The starting design is a 78-residue helical minibinder set against a DUF952 domain-containing protein from Plantibacter.

Target sequence: MTKILHVAIVDDWEASRPFGEYEVSTRAVPFVDAGFVHATTADGLPEVLDRVYGSLQLPLLLIVLDAEELQAAGAEVTWEPAPRVLAPLPTAGPAVIAELPLERDATGAWQVPAALAGLTMG

Starting design: NIGETASSLRINFLKRYDFLKKQFENGKISNKEIIEQLRKFEDYFDKREKKASPEQKTSIKIMKKGIKKLIKEYEKSQ

The predicted pose of the binder on its target:
Amino acid sequence: MTKILHVAIVDDWEASRPFGEYEVSTRAVPFVDAGFVHATTADGLPEVLDRVYGSLQLPLLLIVLDAEELQAAGAEVTWEPAPRVLAPLPTAGPAVIAELPLERDATGAWQVPAALAGLTMG
Amino acid sequence: NIGETASSLRINFLKRYDFLKKQFENGKISNKEIIEQLRKFEDYFDKREKKASPEQKTSIKIMKKGIKKLIKEYEKSQ
Repeated sequence: MTKILHVAIVDDWEASRPFGEYEVSTRAVPFVDAGFVHATTADGLPEVLDRVYGSLQLPLLLIVLDAEELQAAGAEVTWEPAPRVLAPLPTAGPAVIAELPLERDATGAWQVPAALAGLTMG
Repeated sequence: NIGETASSLRINFLKRYDFLKKQFENGKISNKEIIEQLRKFEDYFDKREKKASPEQKTSIKIMKKGIKKLIKEYEKSQ
């Protein structure tokens, strides 16, 4: 089971939830403009948080996804070398393993959530 | 934060829509009436989107797309 990670702005995820589909690629970039949902791995997460979200004051979620369940639901996953999901994300169901709130440390940097270590399969 | 954020707009819309949906289900308003109310929300979100930050624009666009889906569903069920 391959886990991939998406950093979501809470407002985007919650606005999507009643309709079952999440159509955002990354910070302020709609799915329709990019053609994919940006994802990363546990190893890539610190760089994404720092580079893309470091200046953002809005609440963030880490969405933990099962790549095999995404593909079973018809959402192609590619690796270039970072993972990309070529369809909107479902907001519920077996492909969504966890929704982990992100927190900043005392210096203001976004932290990798401690709960993620228990969820990643190596 | 205070004021009308994307989160505030979303919460207010969902609360009002829950009320309208119940009115529709109880036969107190028609398809035409609930569609008209949804179009008013669409117009309101259009105005708020123009002044929103890029991140908030994204959230507002998501809500507007959801409203358009609801309108289509009520149009199909007439």

From the binder's first helix, Arg10 pairs with target Asp11 and Leu14 touches target Pro18. The third helix runs from binder Glu55, among target loops, past Ser59 and Ile62 on a short target helix, to Lys65 and Leu70 beside target Glu23 and Phe19, respectively.

All structures here are computed, so every effect on binding is a prediction, not a measurement. Each design is built on, and compared with, the best one so far, called the reference.

Problem: What does E55L, in the third helix, do?

Solution: It is expected to reduce affinity sharply. Binder Glu55 forms a salt bridge with target Arg27 and also contacts Ile9, Ala28, Leu56 and Leu58. Leucine keeps only the two target leucines, and greasy contact apparently cannot make up for the charge pair.

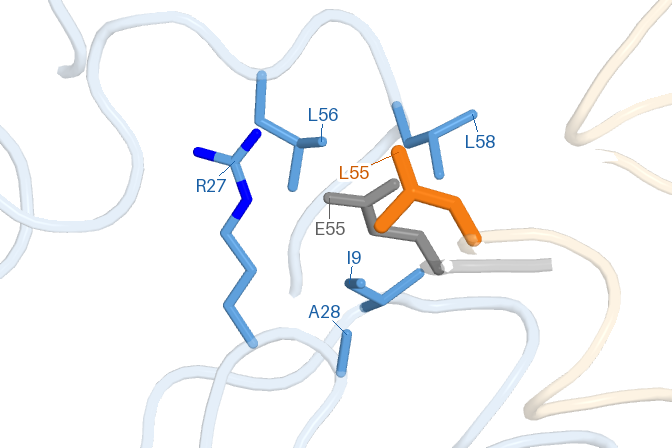
E55L near target Ile9, Arg27, Ala28, Leu56 and Leu58, with the old side chain gray, the new one orange and the target blue. In every panel, a dashed line is a polar contact in that particular model; only those that persist from model to model count as bonds in the text.

Problem: How does T58V fare, one turn along?

Solution: This design is predicted to bind better and becomes the reference. Binder Thr58 touches only target Val24, while valine adds Ala28 and Pro30. Trading a hydroxyl for a methyl probably suits this nonpolar patch.

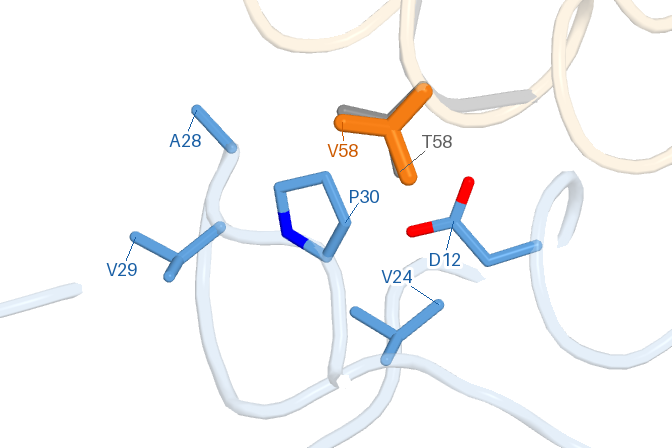
T58V among target Val24, Ala28, Val29 and Pro30.

Problem: What happens with E55K?

Solution: The replacement is predicted to be very harmful, and no reliable bound arrangement emerges. A positive side chain now stands where the binder paired with target Arg27, so repulsion is a plausible cause.

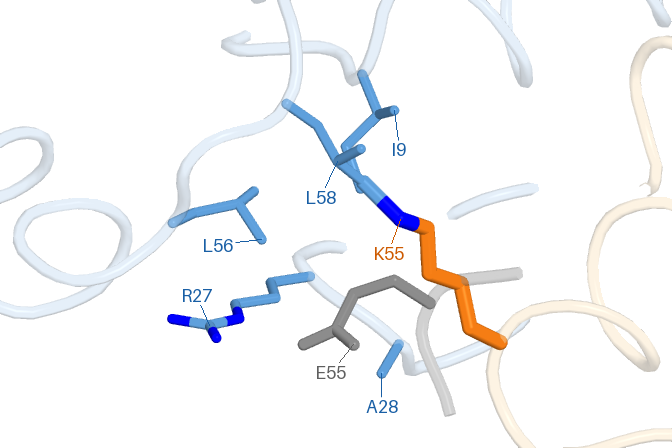
E55K with target Ile9, Arg27, Leu56 and Leu58.

Problem: What about E55N+K65H?

Solution: Together they are expected to reduce affinity greatly. Binder Asn55 touches only target Ile9 and Leu58, and His65 offers target Glu23 a hydrogen bond in place of a salt bridge. Two charge pairs vanish at once, so the blame cannot be divided.

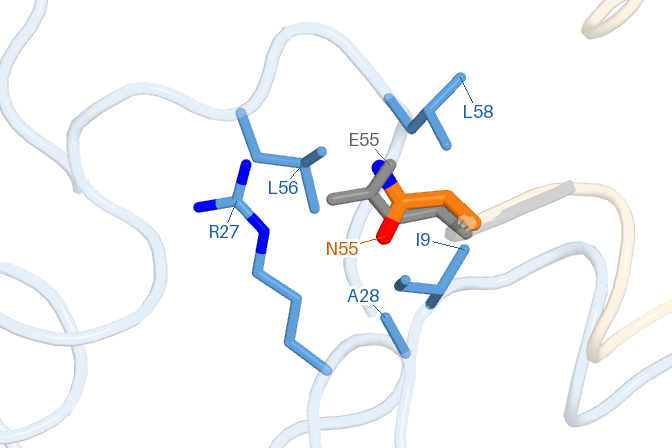
E55N beside target Ile9, Arg27 and Leu58.

Problem: How does Q56L+I62F compare?

Solution: It is predicted to bind much worse, with no dependable placement on the target. Binder Gln56 has no steady contact, whereas Ile62 nestles against target Asp12, Ala15 and Ser16. A ring may be too bulky there, though neither replacement is tried alone.

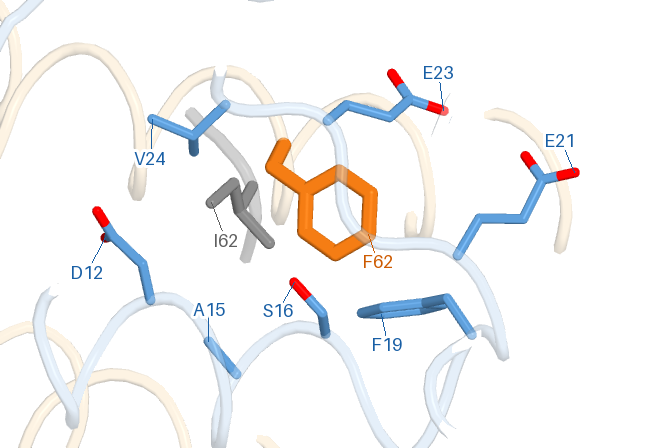
I62F near target Asp12, Ala15, Ser16 and Phe19.

Problem: In the first helix, what does A6R do?

Solution: Affinity is expected to fall steeply. Binder Ala6 rests against target Asp11, but arginine finds no steady partner despite that nearby acid. Binder Ser59 also loses its backbone hydrogen bond to target Asp12, suggesting that the long side chain disturbs the fit.

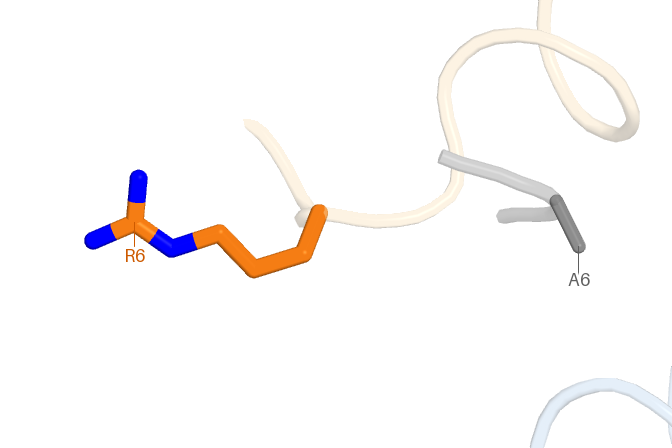
A6R, with the earlier binder superimposed on the new pose.

Problem: What is the effect of K65L?

Solution: The design is predicted to bind worse. Leucine still touches target Glu23 but cannot form lysine's salt bridge. Binder Lys69 picks up bridges to target Glu21 and Glu23, which apparently do not compensate, and binder Ser59 loses a hydrogen bond to target Asp12.

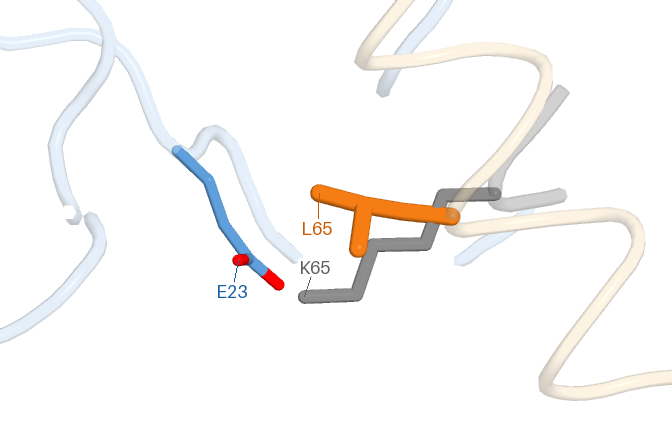
K65L next to target Glu23.

Problem: What follows from R10D+L70A?

Solution: The pair is predicted to be very harmful. Binder Asp10 puts a negative charge near target Asp11, where arginine made a salt bridge, and Ala70 no longer reaches target Phe19. Either change could contribute.

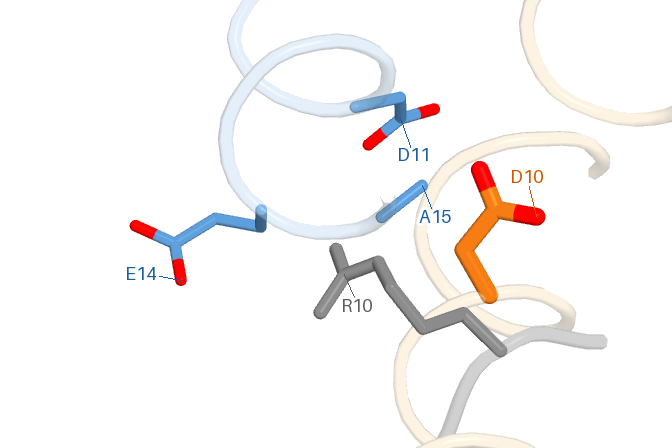
R10D with target Asp11, Glu14 and Ala15.

Problem: And R10S on its own?

Solution: It is expected to reduce affinity. Binder Ser10 hydrogen-bonds to target Asp11 and still touches Ala15, but the salt bridge and the contact with Glu14 are gone. This acidic patch seems to prefer a long, positive partner.

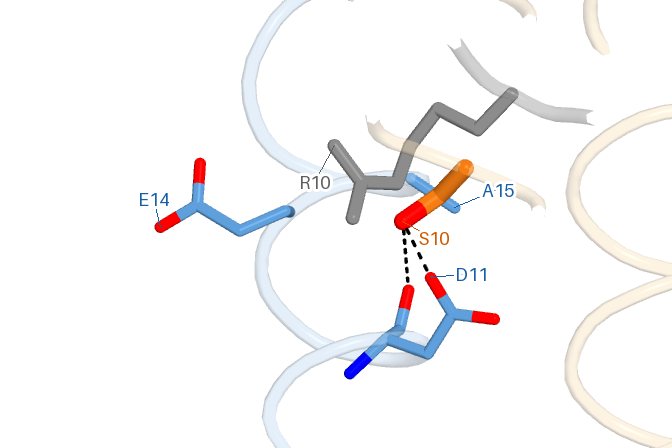
R10S with target Asp11, Glu14 and Ala15.

Problem: What does A6K+E55W do?

Solution: This design is predicted to bind far worse, and its position on the target is uncertain. It removes the acid facing target Arg27 and puts a long, positive side chain at binder position 6. Both kinds of change were costly earlier, but their shares here are unknown.

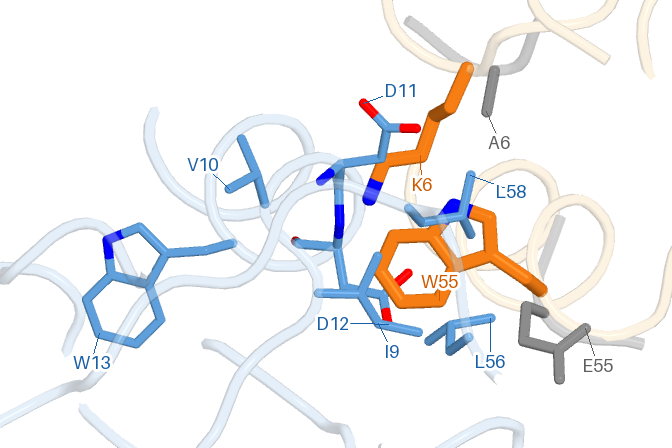
A6K+E55W laid onto the earlier design's pose, near target Ile9, Asp11, Leu56 and Leu58.

Problem: How does R10Y+I62M turn out?

Solution: A large loss of affinity is expected, without a trustworthy complex to inspect. Tyrosine cannot replace binder Arg10's charge beside target Asp11, and methionine may fit target Ala15 less neatly than branched Ile62. The two effects cannot be separated.

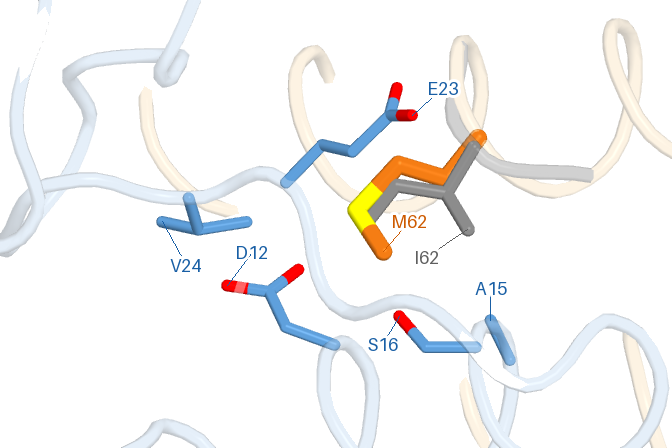
I62M near target Asp12, Ala15 and Ser16.

Problem: What does L14F bring to the first helix?

Solution: It is expected to enhance affinity and is carried forward. In the outgoing reference, binder Leu14 has no steady contact. Phenylalanine reaches target Pro18 and Phe19, whose rings likely make good partners for an aromatic face. Binder Met63 also gains contact with target Ala15.

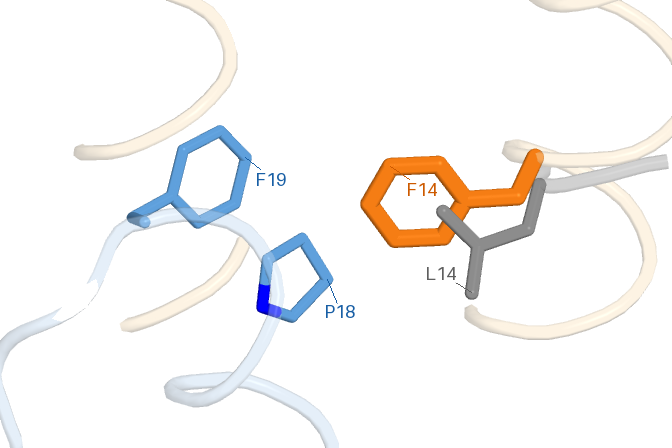
L14F beside target Pro18 and Phe19.

Problem: Back in the third helix, what about E55D?

Solution: It is predicted to be harmless, with no gain, so the reference stands. Binder Asp55 loses target Ile9, Ala28 and Leu58 but keeps Leu56 and the Arg27 salt bridge. Alongside the other replacements here, this suggests that charge matters more than reach.

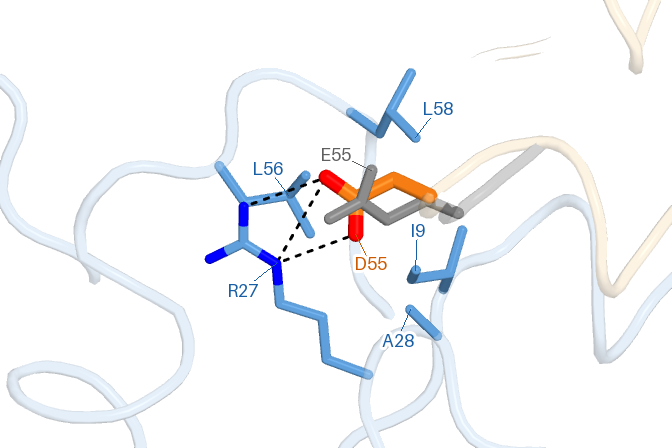
E55D with target Ile9, Arg27, Ala28, Leu56 and Leu58.

Problem: What happens with A6I?

Solution: Predicted binding is about the same, and the replacement is not kept. Binder Ala6 now only grazes target Asp11, and isoleucine makes fuller contact. Some bulk evidently fits, but a hydrocarbon probably has little to offer an acid.

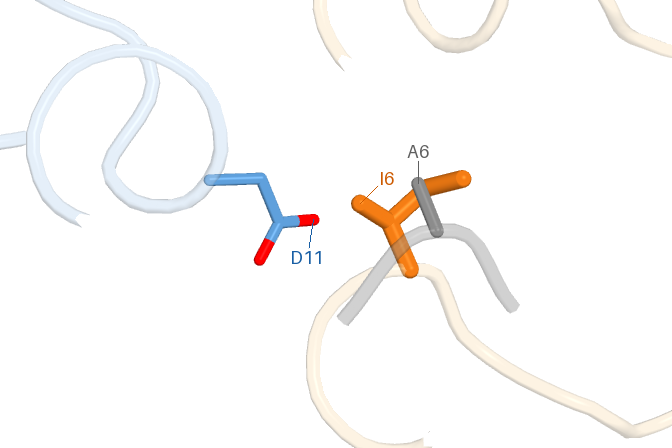
A6I next to target Asp11.

Problem: How does R10K+S59H fare?

Solution: The pair is expected to leave affinity essentially unchanged, and the reference stays. Binder Lys10 bridges to both target Asp11 and Glu14. His59 keeps a hydrogen bond to target Asp12, though serine's backbone bond is lost. Both may be tolerated, or a gain may offset a loss.

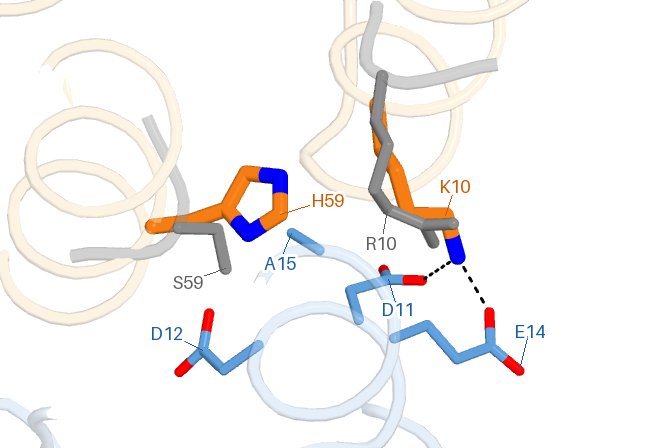
R10K+S59H with target Asp11, Asp12, Glu14 and Ala15.

Problem: What does Q56E+S59T do?

Solution: The combination is predicted to be helpful and becomes the reference. Binder Thr59 preserves serine's contact with target Asp11 and both hydrogen bonds to Asp12, while Glu56, like glutamine, has no steady partner. Binder Ser7 gains a hydrogen bond to target Asp11. That may help, but the contacts do not show which replacement is responsible.

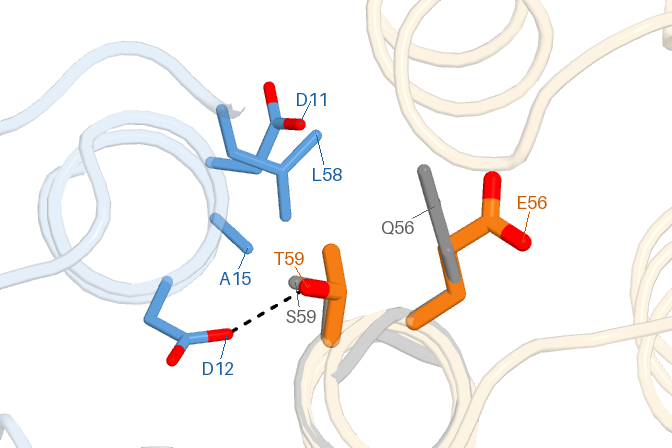
Q56E+S59T near target Asp11, Asp12, Ala15 and Leu58.

The best design overall carries L14F+Q56E+T58V+S59T. It is predicted to bind far better than the start, with a confidently modeled interface.

Final design: NIGETASSLRINFFKRYDFLKKQFENGKISNKEIIEQLRKFEDYFDKREKKASPEEKVTIKIMKKGIKKLIKEYEKSQ

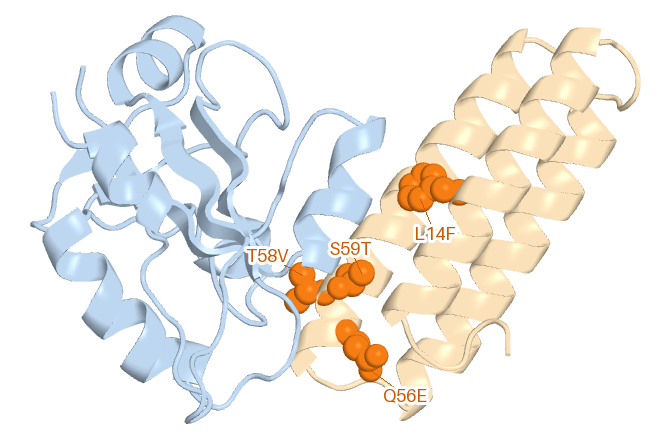
The final complex, with the target pale blue, the binder pale orange and the side chains that differ from the start as orange spheres.

For this target, the predictions favor matched charges: an acid at binder position 55 facing target Arg27, arginine or perhaps lysine at 10 facing target Asp11, and lysine at 65 facing target Glu23. They also favor nonpolar contact, with binder Val58 against target Val24, Ala28 and Pro30, and binder Phe14 against target Pro18 and Phe19.

At binder position 59, the best design has a small hydroxyl side chain bonding to target Asp12, though threonine is only tried together with Glu56. Binder Ile62 and Leu70 are sensible to keep, with the caveat that they are only replaced in pairs of changes. The predictions argue against neutralizing or reversing the three charges, and against a long, positive side chain at binder position 6.